# Designing a minibinder for a DUF6036 protein

The target is a DUF6036 domain-containing protein from Pseudomonadota.

Target sequence: MNREQLHALLGKAKARIAHAEFVIVGSLAILGAVKQPPNTMVTSIDVDAFLKNDPKRTGELAEALGQGSAFEDEFGYYLDPVSPNLPSFPEGWRGRLTLLDFGDVKAFFVDPNDVAVSKYIRGEDRDLRWLRAGLQAGLLDMTIIEHRIASAPALDGELDAARKRMARHKKRLKLA

Starting binder: MSALERFLEESPEFAEYIRDRVDYYLKRYNRKGDPDLTPDEILERILTKSPSILGKFFEENLQ

Modelled complex:
């Protein structure tokens, strides 16, 4: 996935709904930080996003642009509507968004270190691969992630599990 | 009716937030083969053992 593909999807989304501002969460938020991230960070075909100014209506786009849609059949990727209530982002994440203005639409990307916090808490194998690639490329900062994760919403026990994953990555990657 | 139940009825944004979080954990942990996890148990864990989940709602609604 690249910025041009993201723009094409968001343009189609704007054409179907009276909103032109999107918050990009998940793996593809890295496209806000760097134009050409490592390929392993952008292998996802689901674009996790919500409408910035009316997030409850994001799900209305799923039939036209979501998984199993004609858009996916033609282009091979799709919009994945996300409730802003669900990602385990740390305190202050809304103040750290990066804007990419395509002219007709605006994409607001979650900071890579905030995405990393959320991914360490979820801790699926594909999350851990994305995290390792970002750390190796210098696109993620473990010191920042360690400071931020304490304020992230987590069910009891999830924070301890996330910190064990972080410790294993520090050892594997010889981080401080 | 408890004070919490009255608060939830009078706070539709908070109730929606809690429902979304409960549904998320129910789906996530039932997929991992934890069939004894119920919505009420998740709700209790959120309210009594997971203050960061509650803190996120209030942090975002004070802006």
């Amino acid at each position: 996935m690249n910025r041009e593909q993201l723009h094409a999807l968001l343009g189609k989304a704007k054409a179907r709904i009276a909103h032109a501002e999107f918050v990009i969460v998940g793996s593809l938020a890295i496209l806000g930080a760097v134009k050409q991230p490592p390929n392993t960070m952008v292998t996802s075909i689901d674009v996790d996003a919500f409408l910035k100014n009316d997030p409850k209506r994001t799900g209305e786009l799923a039939e036209a642009l979501g998984q199993g849609s004609a858009f996916e059949d033609e282009f091979g990727y799709y919009l994945d509507p996300v409730s802003p209530n669900l990602p385990s982002f740390p305190e202050g994440w809304r103040g750290r968004l990066t804007l990419l203005d395509f002219g007709d639409v605006k994409a607001f990307f979650v900071d890579p270190n905030d995405v990393a916090v959320s991914k360490y808490i979820r801790g699926e194998d594909r999350d851990l691969r994305w995290l390792r690639a970002g750390l190796q490329a210098g696109l993620l900062d473990m010191t920042i992630i360690e400071h931020r994760i304490a304020s992230a919403p987590a069910l009891d026990g999830e924070l301890d599990a996330a910190r064990k994953r972080m410790a294993r990555h520090k050892k594997r990657l010889k981080l401080a | 009716m408890s004070a919490l139940e009255r608060f939830l009825e009078e706070s539709p944004e908070f109730a929606e937030y809690i429902r979304d979080r409960v549904d998320y954990y129910l789906k996530r942990y039932n997929r991992k083969g934890d069939p004894d996890l119920t919505p009420d148990e998740i709700l209790e864990r959120i309210l009594t053992k997971s203050p960061s989940i509650l803190g996120k709602f209030f942090e975002e609604n004070l802006q």

All structures and binding outcomes here are computed estimates, and none has been measured.

## 1. Glu16Asp and Glu59Arg

If these mutations were the only differences from the starting binder, would binding remain the same? No, it is predicted to increase, making this variant the incumbent.

Asp16, in helix 2, keeps the salt bridge to target Lys56. In helix 4, Arg59 still rests against target Glu91 and adds a hydrogen bond to the target's Ser151 backbone. Replacing a negative charge beside Glu91 with a positive one plausibly helps, though neither mutation is tested alone.

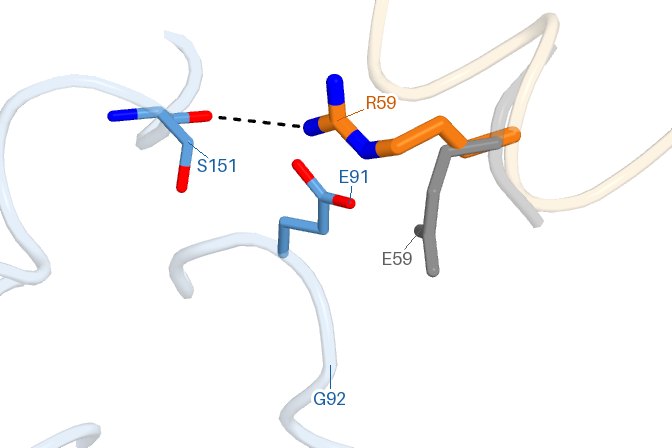
Glu59Arg near target Glu91 and Ser151, with the old side chain gray, the new one orange and target residues blue. The close-ups each come from a single predicted structure, whose polar contacts are dashed; the text goes by what most predictions agree on, which may be fewer bonds.

## 2. Asp20Tyr, Tyr29His and Arg59Ser

Imagine the incumbent with these mutations: how would its affinity compare? Predicted affinity is much lower.

In helix 2, bulky Tyr20 loses aspartate's hydrogen bonds to target Ser83 and Asn85, while His29 gives up tyrosine's hold on target Leu155 and Glu158. Short Ser59 also falls out of contact, so the blame may be shared.

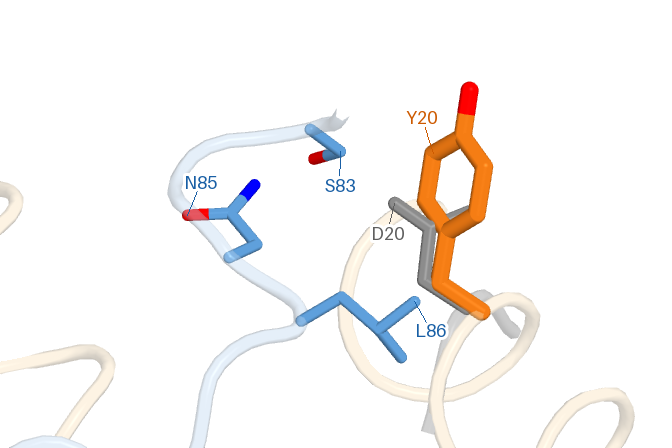
Asp20Tyr beside target Ser83, Asn85 and Leu86.

## 3. Asp20Glu and Asp40Glu

Do these mutations reduce binding? No, they are predicted to increase it, and both carry forward.

Glu20 retains a carboxylate and the hydrogen bonds to target Ser83 and Asn85. It stops packing against target Asn85 and Leu86, while binder Arg21 settles against Leu86. Position 40, in helix 3, has no stable contact either way. The contacts only partly explain the gain.

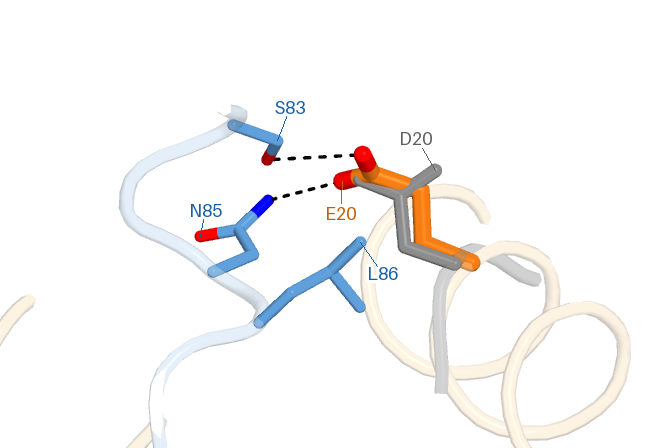
Asp20Glu beside target Ser83, Asn85 and Leu86.

## 4. Lys49Ala and Glu60Arg

Does binding get worse or better with this variant? Far worse, the prediction says.

Ala49, in helix 3, loses lysine's contact with target Asp156. In helix 4, Glu60 hydrogen-bonds to target Trp93 and pairs with Arg94, whereas Arg60 bonds to the target backbone at Pro84 and Pro87. Those bonds may be poor compensation for a charge pair.

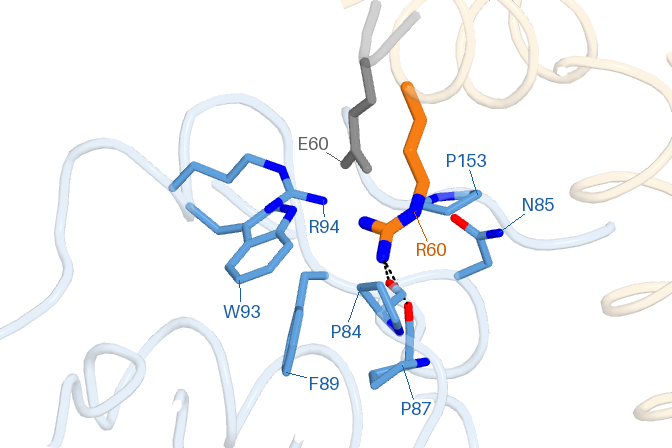
Glu60Arg among target Pro84, Pro87, Trp93 and Arg94.

## 5. Asp34Phe and Glu60Asp

Which binds more tightly, this variant or the incumbent? The incumbent, by a wide predicted margin.

Asp60 keeps both bonds to target Trp93 and Arg94, and loop position 34 stays out of contact, so the cause is unclear. Elsewhere, binder Arg21 loses packing and Tyr29 loses its bond to target Glu158, perhaps because the shorter acid shifts the binder.

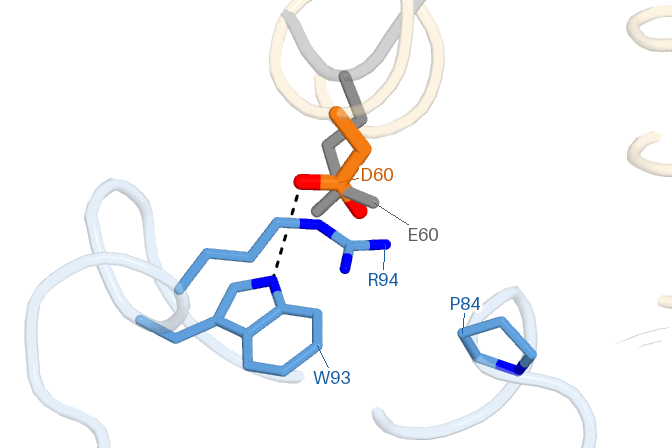
Glu60Asp near target Trp93 and Arg94.

## 6. Arg28Lys and Arg59Gln

Does this variant bind more tightly than the incumbent? No, far less tightly in the model.

Lys28, in helix 2, preserves the salt bridge to target Glu158 but loses arginine's packing and backbone bond at target Arg122. Gln59 still touches target Glu91 but drops the Ser151 bond. Arginine's reach and multiple hydrogen-bond donors may matter at either site.

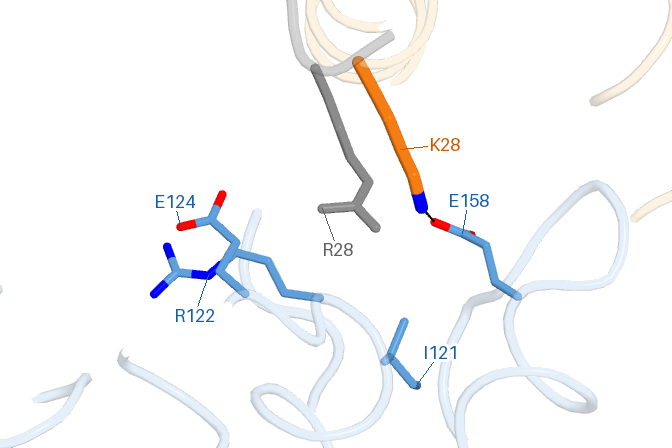
Arg28Lys near target Arg122 and Glu158.

## 7. Ser52Met, Ile53Tyr and Glu60Phe

With only these helix 4 mutations, would binding stay the same? No, it is expected to fall sharply.

Met52 trades serine's bonds to the target's Ala152 and Ala154 backbone for packing against Pro153 and Leu159. Tyr53 keeps isoleucine's contacts with target Pro153 and Ala154 but loses Leu155. Phe60 abandons target Trp93 and Arg94. Hydrophobic bulk seems a poor substitute for these polar bonds.

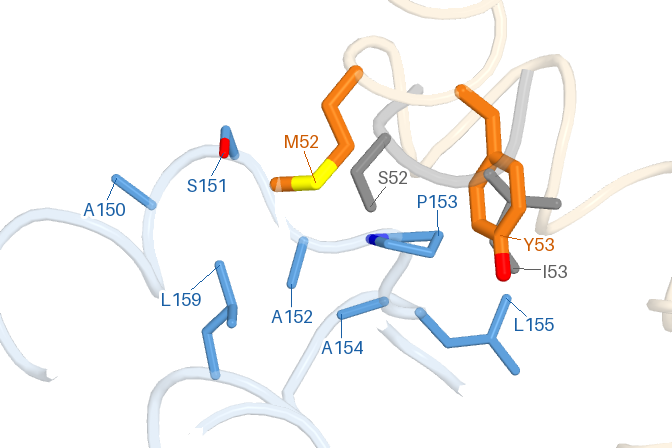
Ser52Met and Ile53Tyr along target Ala152, Pro153, Ala154 and Leu155.

## 8. Met1Ser and Arg21Val

Suppose the incumbent gains these mutations: how would its affinity compare? Its computed affinity is lower.

Arg21, in helix 2, bonds to the target backbone at Asn85 and Leu86 and lies against Leu86 and Pro153. Short, nonpolar Val21 only grazes Asn85 and Leu86. Position 1 makes no lasting contact, so valine is the likelier cause.

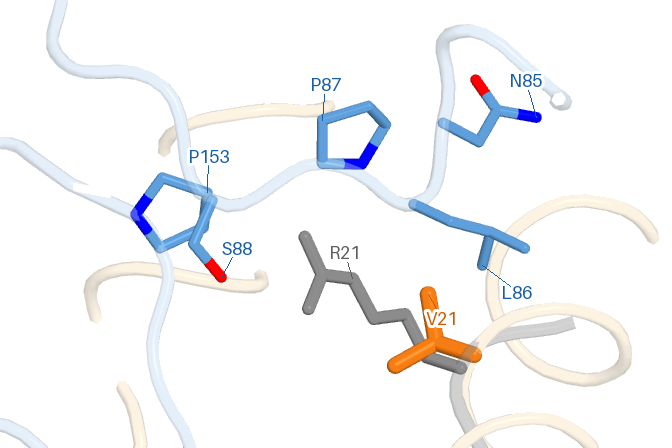
Arg21Val near target Asn85, Leu86 and Pro153.

## 9. Arg21Leu, Asn30Arg and Lys56Arg

Do these mutations reduce binding? Yes, the model predicts so.

Leu21, like valine, cannot supply arginine's hydrogen bonds, and position 30 stays off the target. In helix 4, Arg56 switches its backbone bonding from target Pro84 to Phe89 and Ser151. It also leans on target Glu91, which binder Arg59 leaves, suggesting the two arginines compete.

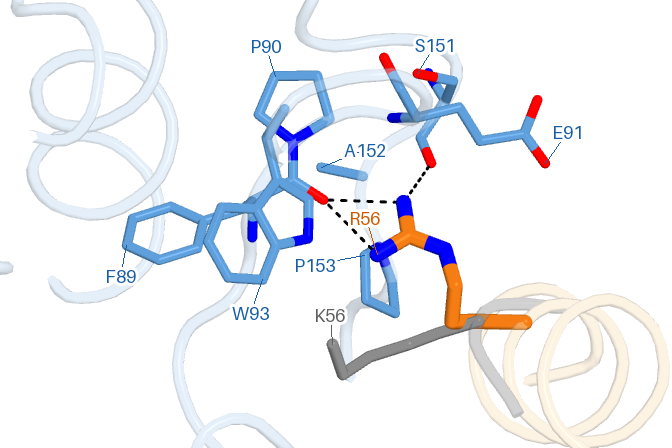
Lys56Arg near target Phe89, Glu91, Ser151 and Pro153.

## 10. Arg21Leu and Lys56Gln

Is binding worse or better with this pair? Much worse, by prediction.

The binder has no reliable modelled placement, so contacts cannot explain the result. Leu21 also appears in the previous, milder loss, which hints that a positive charge at binder position 56 matters.

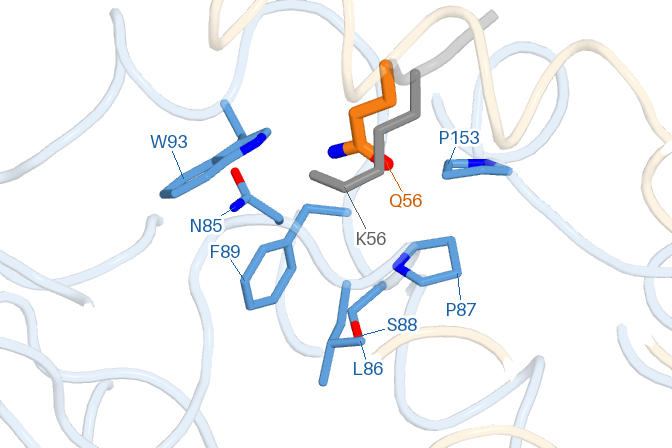
Lys56Gln near target Asn85, Pro87 and Pro153.

## 11. Glu20Thr and Ser52Val

Between this variant and the incumbent, which binds more tightly? The prediction strongly favors the incumbent.

Thr20 rests on target Asn85 and Leu86 without glutamate's hydrogen bonds. Val52 touches target Ser151 but lacks the hydroxyl that bonds to the Ala152 and Ala154 backbone. Again, packing appears unable to replace hydrogen bonding.

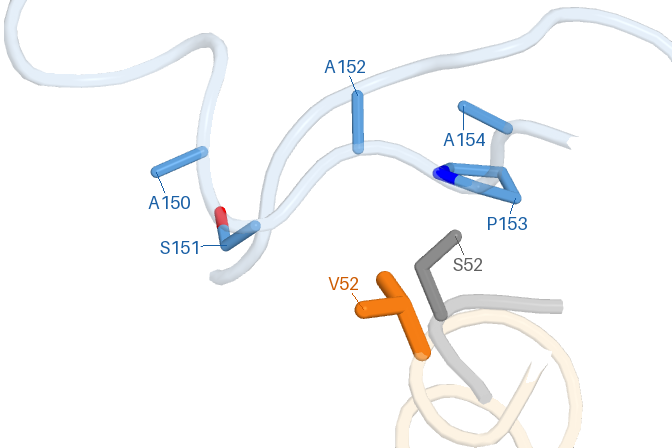
Ser52Val beside target Ser151, Ala152 and Ala154.

## 12. Glu5Tyr, Phe7Tyr and Asp16Glu

Does this variant bind more tightly than the incumbent? Yes, according to the prediction, and it becomes the new incumbent.

By this stage, Asp16 has lost steady contact with target Lys56, and the longer glutamate restores that salt bridge. This may explain the gain, although the helix 1 tyrosines, both out of contact, could contribute indirectly.

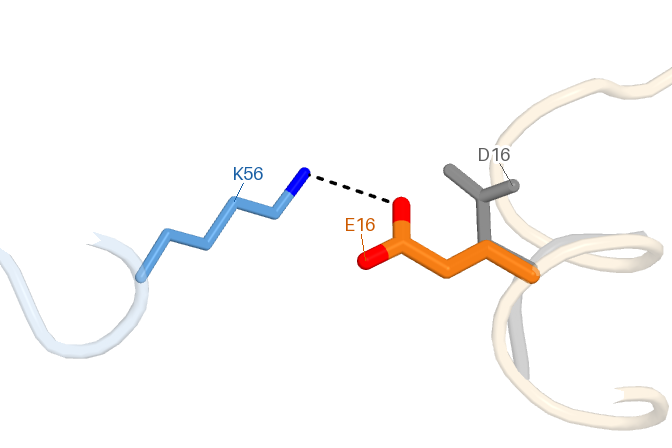
Asp16Glu near target Lys56.

## 13. Met1Ser, Ile42Met and Leu54Val

If only these mutations were made, would binding remain the same? Yes, predicted binding is about equal, and the incumbent stays.

Met42, in helix 3, reaches target Leu155, which isoleucine does not. Positions 1 and 54 remain out of contact. Extra packing on an already well-covered leucine may add little.

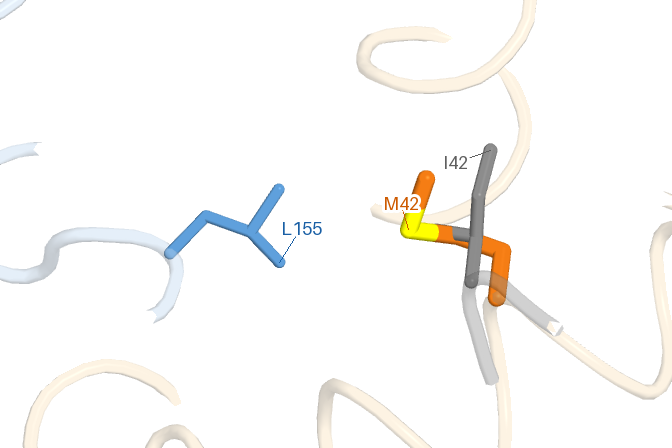
Ile42Met near target Leu155.

## 14. Ser11Asn and Lys27Pro

Picture the incumbent with these mutations: what happens to affinity? The computed affinity drops steeply.

Neither loop position 11 nor position 27 holds the target, before or after. Proline, however, lacks a backbone NH and may distort helix 2. Consistent with that, nearby binder Tyr29 loses its bond to target Glu158.

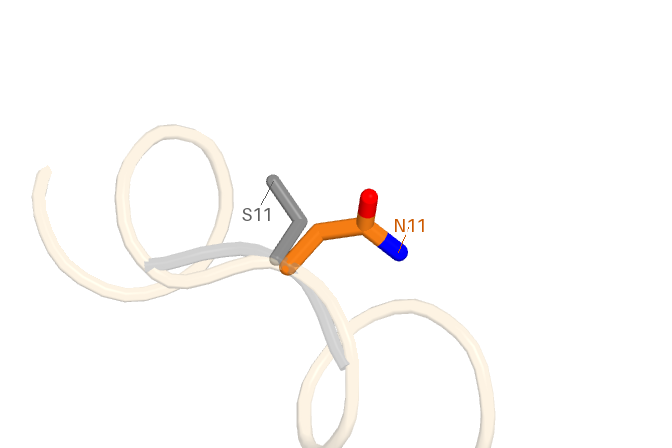
Ser11Asn, with no target residue close enough to draw.

## 15. Glu16Asp and Tyr29Asn

Do these mutations reduce binding? Yes, the predicted reduction is large.

Asp16 loses the salt bridge to target Lys56. Asn29, like histidine earlier, seems too short to replace tyrosine's packing on target Leu155 and bond to Glu158. Binder Tyr25 picks up a Glu158 bond, apparently without making up the loss.

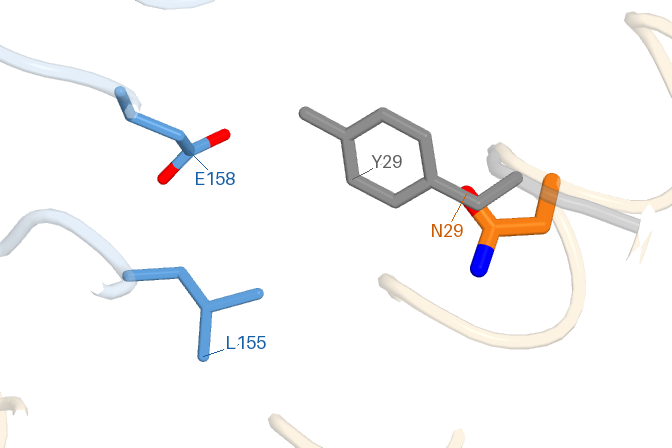
Tyr29Asn near target Leu155 and Glu158.

## 16. Arg28Ala and Lys56Met

Does binding get worse or better with this variant? It is predicted to get far worse.

Ala28 loses arginine's hold on target Arg122 and Glu158. Met56 packs against target Asn85 and Pro153 as lysine does, but lacks the amine that bonds to the Pro84 backbone. Either loss could matter.

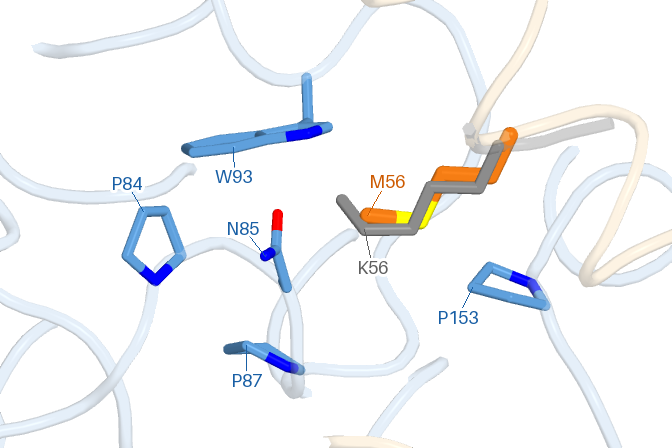
Lys56Met near target Pro84, Asn85 and Pro153.

## What the target wants

Variant 12 is the best overall, with a confidently modelled interface and far better predicted binding than the start. It carries Glu5Tyr, Phe7Tyr, Asp20Glu, Asp40Glu and Glu59Arg.

Final binder: MSALYRYLEESPEFAEYIRERVDYYLKRYNRKGDPDLTPEEILERILTKSPSILGKFFRENLQ

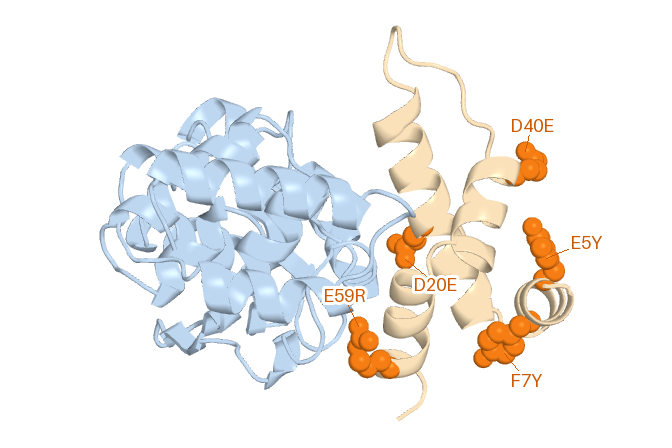
The final complex, with the target pale blue, the binder pale orange and side chains that differ from the start as orange spheres.

The predictions favor long, charged side chains along the target's Ser83–Leu86 loop: binder Glu20, Arg21 and Lys56. They also favor complementary charges, with binder Glu16, Arg28, Arg59 and Glu60 facing target Lys56, Glu158, Glu91 and Arg94, respectively.

At the target's Ala152–Asp156 loop, the favored binder offers small hydroxyls, Ser50 and Ser52, to the backbone. It surrounds Leu155 with Tyr25, Tyr29 and Ile53, and meets Asp156 with Arg45 and Lys49.

Since mutations come in groups, individual preferences remain inferences. Overall, the predictions argue against shortening the charged contacts or Tyr29, replacing hydrogen bonds with hydrophobic packing, reversing the charge at position 60, and putting proline in helix 2.